The binder, an antibody Fv, covers a surface of a DUF5329 domain-containing protein from Pseudomonadota that combines helices bearing several basic residues, a little strand, and loops rich in serine, glycine and methionine. All structures and binding effects described here are computed predictions, and none has been measured.

Target sequence: MKKTLIATLAVALWSSGTAFATAPDATRTEVTRLLDAVEKSQCQFNRNGSWHDAKAARAHLQKKYDYLDKKKMLTNTESFIERGATGSSMSGDPYQMRCPGTAVVNSADWLKAELARVRK

Starting design: VH: EVQLVQSGAEVKKPGASVKVSCKASGYTFTDYAIHWVRQAPGQGLEWIGYIYPARGKTTYRRKFQGRVTMTADTSTSTVYMELSSLRSEDTAVYYCARLEIDDDIDADKDYWGQGTLVTVSS VL: DVQVTQSPSSLSASVGDRVTITCRSSQSLYDYEIGDALSWYLHKPGKAPQLLIYEATSRASGVPDRFSGSGSGTDFTLTISSLQPEDFATYYCQQYQSTPWTFGQGTKVEIK

A model of the two together, with the target as the first chain:
């Protein structure tokens, strides 16, 4: 019996995490819940010096998600926050959130906290 | 429809200044940077810098530091680029552009002004 | 500053030819947030530059499928699979990985 074929197939299947595809369904569900939370939050979102309301913030983050998903750059929800919601790729400035009654925080930190809440 | 409309051609002497305008329409002016790019005769494209209109945040290519000033008037949705201490090598067509690669949220299309010829001659 | 260098500086071709233009960067153009930060532009005298390709391989809106981009890291290629009369122009690669954003010197594609 020729064992070479079996070893090759096993290595190929084991070495790939996800196929070259869109974001996993769990990631899409979690991002949707995060964006819903942003929209309902009454918070403002700062991008490059301009403060946006929650609806505009949701719309911007949806565009970032759609872009990263189209490029197959999302493996999990954390990768969306890290790649798409942390800061401006051009200016390097962090995105920020300001919620009623709270201090300004980085948007990535706000979204990570909300993700932990969503997962409970 | 997104449009960027620039001011008309200018002829200047060495040592003078020029101020080119770029009026934006069809989108939320404060959400995007405006870039400036020039092309001298017989030369390639050269990036000058950008401005984010919301707070006037700018970044300039080092060779233009101290000679270029970009400003924005949010009430008229207009960006200005002023270049001072003009030299003959500043003769070029100057473009304003909203580049979709800016924060990459709509990276599949950019928008350019029609260009403004600035001629520097004695 | 990140430099991008095109090859060739010019070429002559006929309608229907396959054309390839290369762009080499002085450092990797990979950006963790956006991938390979390289665009290709078409520029004709008297007209604004026209975006063809962004992120090395993505075709811009309305650009015909005869235009394709390939490569990653430091080495990139623009391919025109079947040259059309409207494609005689100067082509530029442009990096947007870091400021200052820089253009290649251009490749003039002329009718043979």

Binder residues are marked HC (heavy chain) or LC (light chain), and unmarked residues belong to the target. Numbering runs sequentially along each chain and follows no antibody scheme.

## Mutant 1: HC Y52N

HC Y52N replaces a CDR-H2 tyrosine that rests against the target's N48, M90 and S91. The mutation is predicted to be severely damaging. No reliable bound arrangement emerges, which suggests that a small amide cannot replace the broad ring spanning two target loops.

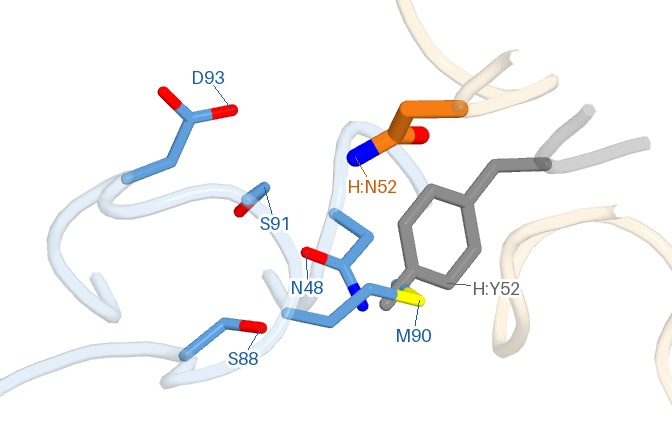
HC Y52N near N48, M90 and S91, with the old side chain gray, the new one orange and target residues blue. In every panel, a dashed line is a polar contact in that particular model; some don't hold up in repeat predictions, and the text doesn't count them.

## Mutant 2: HC D104S

HC D104S removes a CDR-H3 aspartate that forms a salt bridge with K64. The change is predicted to be harmless but brings no gain. Serine finds no lasting partner, while HC D102 gains hydrogen bonds to S88 and S89 that may offset the loss.

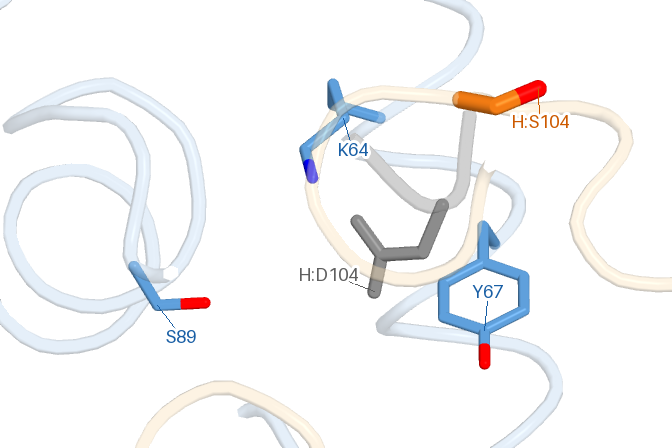
HC D104S with K64, Y67 and S89.

## Mutant 3: HC Y50F

HC Y50F takes the hydroxyl off a CDR-H2 ring that lies against M90. Predicted binding is essentially unchanged. Phenylalanine keeps the contact, so the ring probably matters more than its hydroxyl.

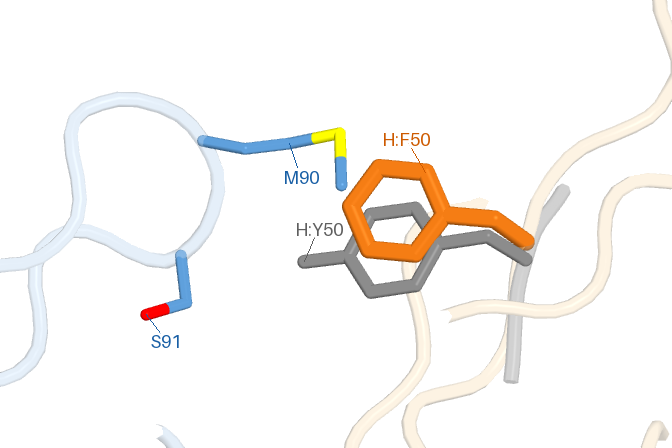
HC Y50F beside M90 and S91.

## Mutant 4: HC D103F

In CDR-H3, HC D103F replaces an aspartate that pairs with R47, touches and hydrogen-bonds to S88, and bonds to K64 through its own backbone. The mutation is predicted to weaken binding. The mutant cannot be placed on the target with confidence, but a bulky nonpolar ring plausibly suits these polar neighbours poorly.

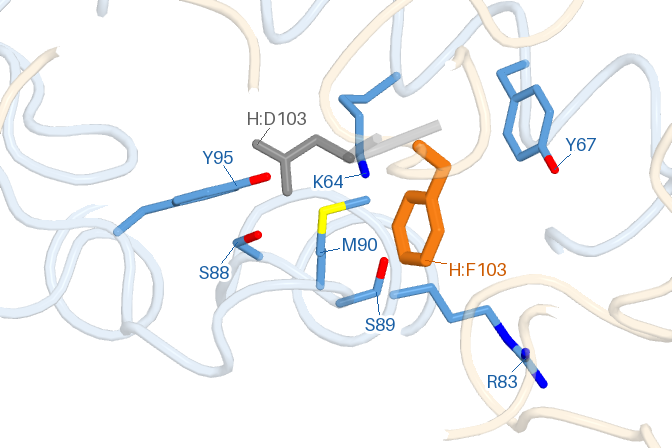
HC D103F among K64, Y67, S88 and Y95.

## Mutant 5: LC G35I

LC G35I adds a branched side chain where a CDR-L1 glycine only grazes M73. It is predicted to be tolerated, without benefit. Isoleucine settles against M73, but LC Y32 stops packing against R83, and the two effects may cancel.

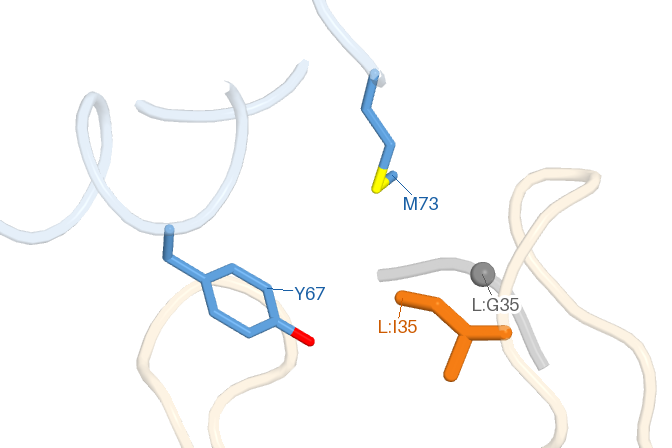
LC G35I with Y67 and M73.

## Mutant 6: LC D31K

LC D31K, still made on the starting design, reverses the charge of a CDR-L1 residue with no persistent target contact. It is predicted to strengthen binding greatly, and this mutant becomes the best design so far. Lysine lies along S89 and hydrogen-bonds to its backbone, probably because its long chain brings a donor within reach of the carbonyl. Elsewhere, LC Y30 bonds to R83, LC E33 meets S89 and HC D31 meets H52, although LC E55 loses its salt bridge with K71.

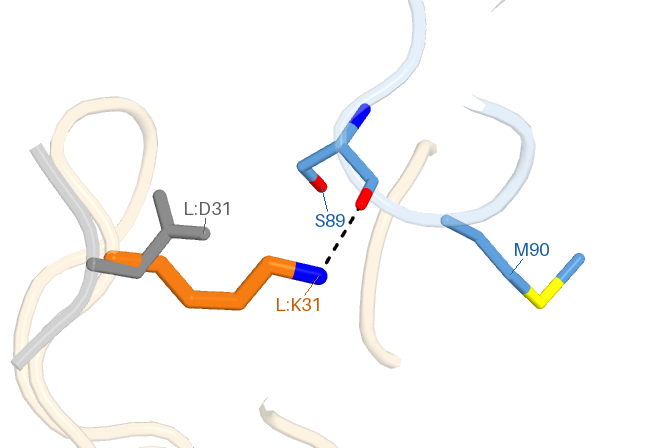
LC D31K beside S89 and M90.

## Mutant 7: LC K31G

LC K31G removes the side chain that now holds S89. The effect is predicted to be very harmful, so lysine stays. Glycine makes no stable contact, LC Y32 no longer packs against E82, and two LC hydrogen bonds to K71 disappear. The benefit of lysine therefore seems to come from its own interactions, beyond simply removing an acid.

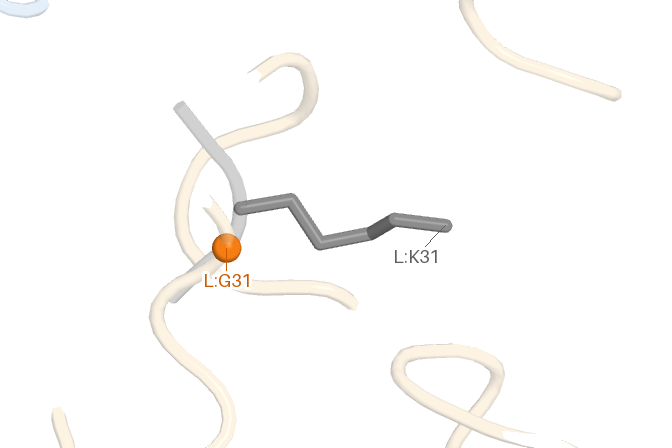
LC K31G, with the earlier binder overlaid on the new pose and no target residue near enough to draw.

## Mutant 8: LC W101F

LC W101F shrinks a CDR-L3 aromatic residue that presses on M90. This is predicted to be advantageous, and the mutation is carried forward with LC D31K. Phenylalanine still touches M90. The smaller ring may fit the methionine more comfortably, though the contacts alone do not explain the gain.

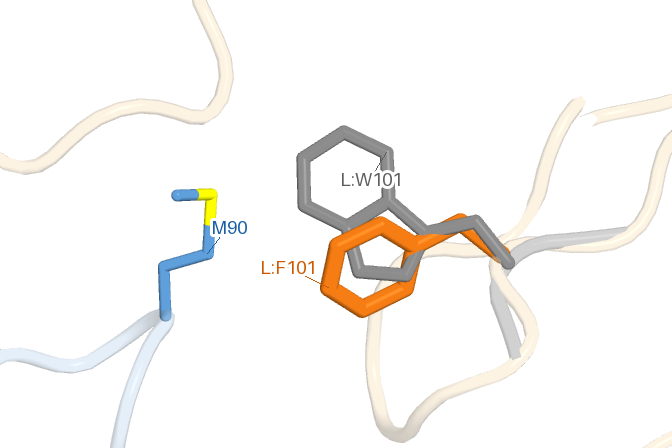
LC W101F at M90, with the earlier binder overlaid on the new pose.

## Mutant 9: HC D103H

HC D103H replaces an aspartate that, in the best design so far, sits against S88 and hydrogen-bonds to S88, Y95 and the S89 backbone. The exchange is predicted to be harmless, with no advantage. Histidine leans on Y67 and bonds to K64 through its backbone, while HC Y52 gains contact with S91 and the HC D104 backbone bonds to H60. A polar ring can apparently trade one set of contacts for another.

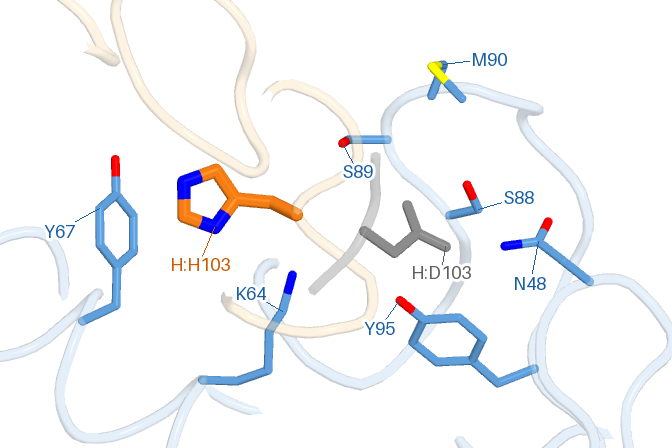
HC D103H among K64, Y67, S88, S89 and Y95.

## Mutant 10: HC D104E

HC D104E lengthens an acid whose salt bridge is now with R47. It is predicted neither to strengthen nor to weaken binding. Glutamate preserves the bridge and also packs against R47, so extra reach appears to be worth little here.

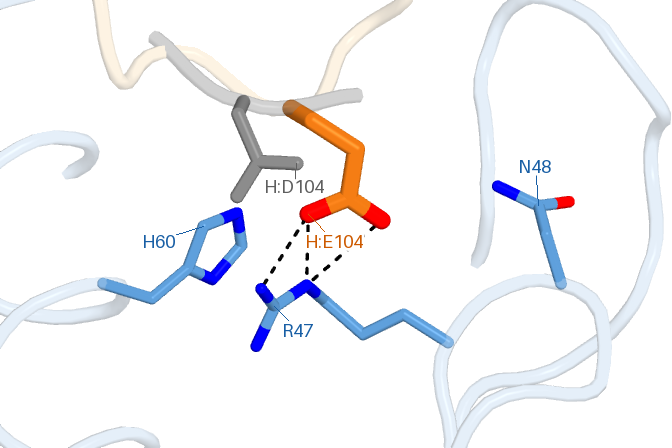
HC D104E with R47, N48 and H60.

## Mutant 11: HC D104G

HC D104G removes the same aspartate side chain, the partner of R47. The mutation is predicted to be helpful and joins the two LC mutations in the best design so far. Glycine merely brushes Y67, but the loop's contacts shift: HC D102 gains hydrogen bonds to N48 and S88 and packs against S88, while HC D103 releases S88 and S89. Since neither serine, on the starting design, nor glutamate helps, the likely cause is the backbone freedom of glycine.

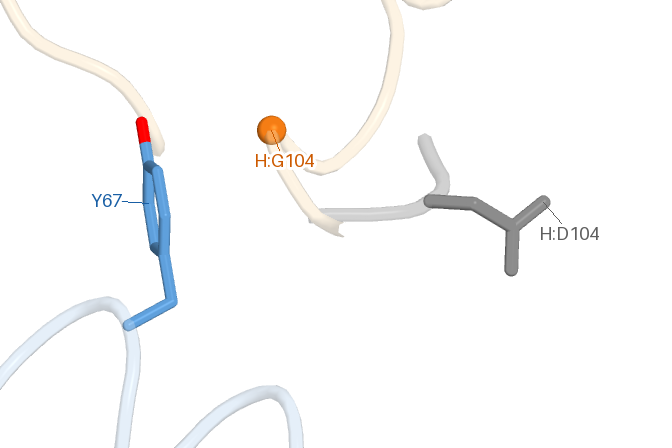
HC D104G near Y67, with the earlier binder overlaid on the new pose.

## Mutant 12: HC D102Y

HC D102Y replaces a CDR-H3 aspartate that nestles against S88 and M90 and hydrogen-bonds to N48, S88 and the backbone of S89 and M90. It is predicted to weaken binding sharply. Tyrosine retains only the M90 packing and a bond from its own backbone to S89. HC I101 also loses M90 and HC I105 loses H60, though HC D103 regains S88. A compact carboxylate can accept several hydrogen bonds at once, which a large phenol probably cannot reproduce in this space.

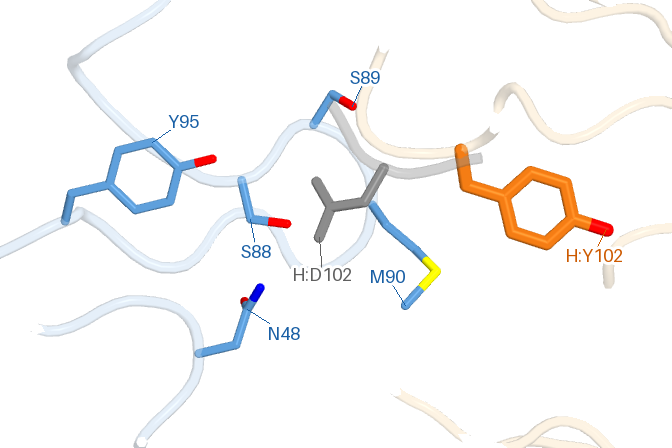
HC D102Y among N48, S88, S89 and M90.

## Mutant 13: HC D103N

HC D103N neutralizes an aspartate whose only remaining contact runs from its backbone to K64. The mutation is predicted to be tolerated, leaving the best design so far in place. Asparagine keeps that bond, although HC D31 loses its bond to S50. The negative charge seems dispensable in this setting.

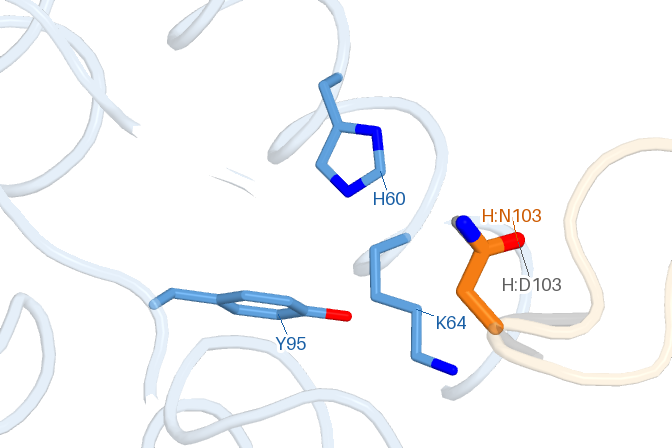
HC D103N with H60, K64 and Y95, the earlier binder overlaid on the new pose.

## Mutant 14: HC D103F

HC D103F returns in a design where the aspartate offers just that backbone bond to K64. It is again predicted to be damaging. The ring packs against K64 and Y67, but HC D102 loses its packing with S88 and its hydrogen bonds with S89. Because histidine and asparagine are tolerated, the trouble may be a larger, wholly nonpolar ring drawing the loop out of position.

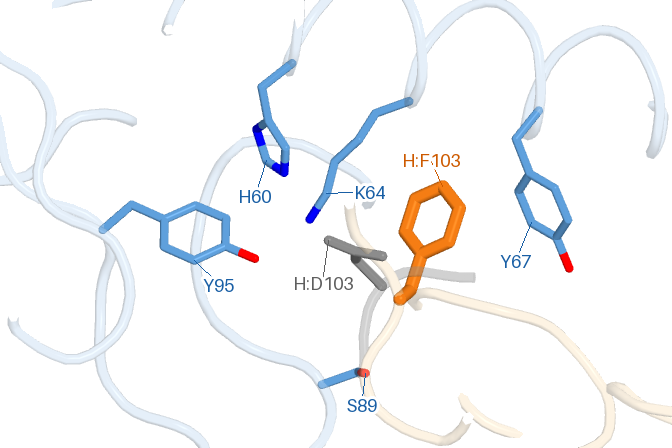
HC D103F among H60, K64, Y67 and S89.

## Mutant 15: HC R55P

HC R55P puts proline in place of a CDR-H2 arginine that lies against G49. The change is predicted to be harmful. Proline still touches G49, but HC A54 parts from G49 and S50, and HC D31 exchanges its bond to S50 for a backbone bond to R47. Proline's restricted backbone probably distorts the turn, at a cost that new HC D103 contacts with K64 and S89 do not repay.

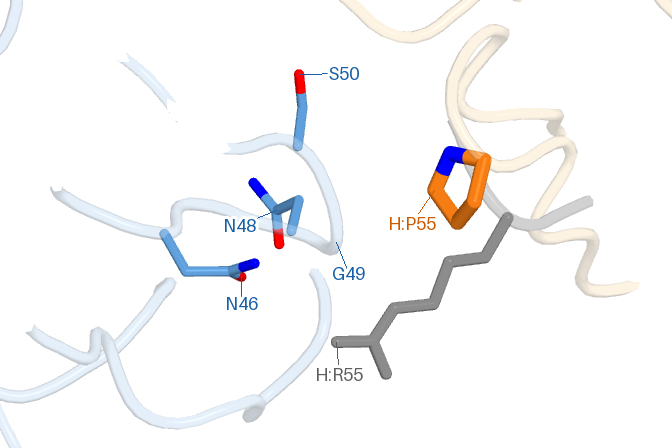
HC R55P beside N48, G49 and S50.

## Mutant 16: HC I101V

HC I101V trims one carbon from a CDR-H3 isoleucine in contact with M90. Binding is predicted to weaken. Valine still reaches M90 and HC D102 adds a bond to S89, yet HC I105 loses H60, and LC I34 and LC E55 stop packing against Y67. The fuller side chain may help seat the Fv against the helix.

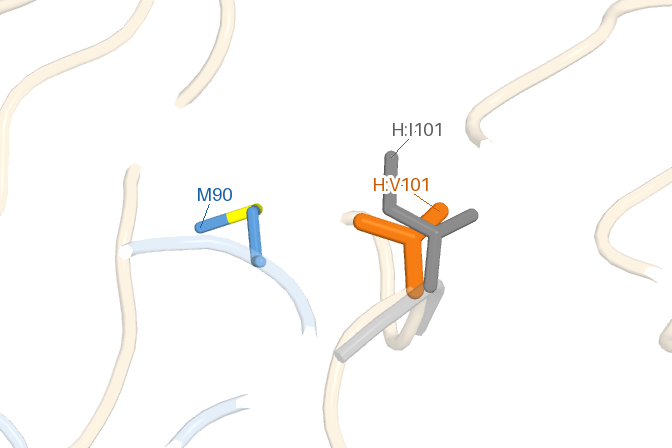
HC I101V at M90.

## Mutant 17: HC D31S

HC D31S shortens a CDR-H1 residue that hydrogen-bonds to S50. It is predicted to be harmless, but offers no improvement and is not kept. Serine only skims S50 and H52, suggesting that the original bond contributes little.

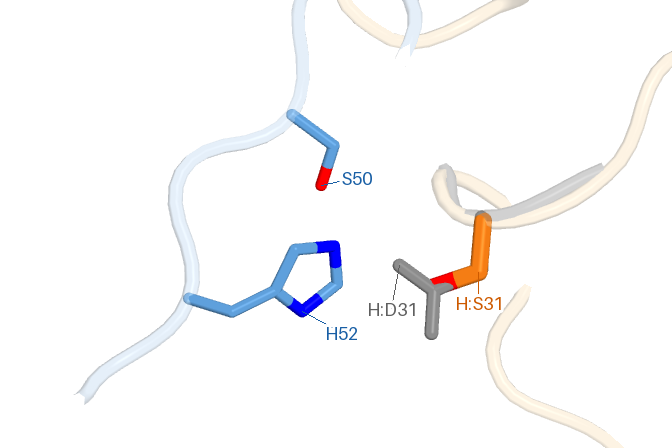
HC D31S with S50 and H52.

## The resulting design and the target's preferences

The overall best design is mutant 11, which carries LC D31K, LC W101F and HC D104G. It is predicted to bind far better than the starting design, and its interface is modelled with confidence.

Final design: VH: EVQLVQSGAEVKKPGASVKVSCKASGYTFTDYAIHWVRQAPGQGLEWIGYIYPARGKTTYRRKFQGRVTMTADTSTSTVYMELSSLRSEDTAVYYCARLEIDDGIDADKDYWGQGTLVTVSS VL: DVQVTQSPSSLSASVGDRVTITCRSSQSLYKYEIGDALSWYLHKPGKAPQLLIYEATSRASGVPDRFSGSGSGTDFTLTISSLQPEDFATYYCQQYQSTPFTFGQGTKVEIK

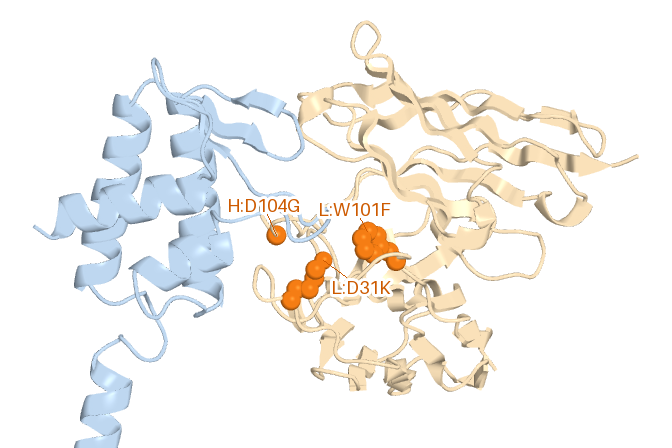
The whole final complex, with the target pale blue, the binder pale orange and side chains that differ from the start as orange spheres.

The predictions favor a binder that grips the target's S88 to S91 loop with both packing and hydrogen bonds. Around M90, they favor tyrosine at HC 52, isoleucine over valine at HC 101 and phenylalanine over tryptophan at LC 101, while HC 50 accepts tyrosine or phenylalanine. For the loop's polar groups, they favor a compact acceptor, aspartate, at HC 102 and a long donor, lysine, at LC 31. Glycine at HC 104 probably helps position that aspartate.

Around this core, HC K57 pairs with D93, LC E55 pairs with K71, LC Y32 meets E82 and R83, and HC I105 lies on H60, K63 and K64, though no mutant tests these positions. The mutations tried at HC 31 and LC 35 make little difference, and HC 103 accepts aspartate, asparagine or histidine. The predictions disfavor phenylalanine at HC 103, a bulky ring at HC 102, proline at HC 55, and smaller side chains at HC 52, HC 101 or LC 31.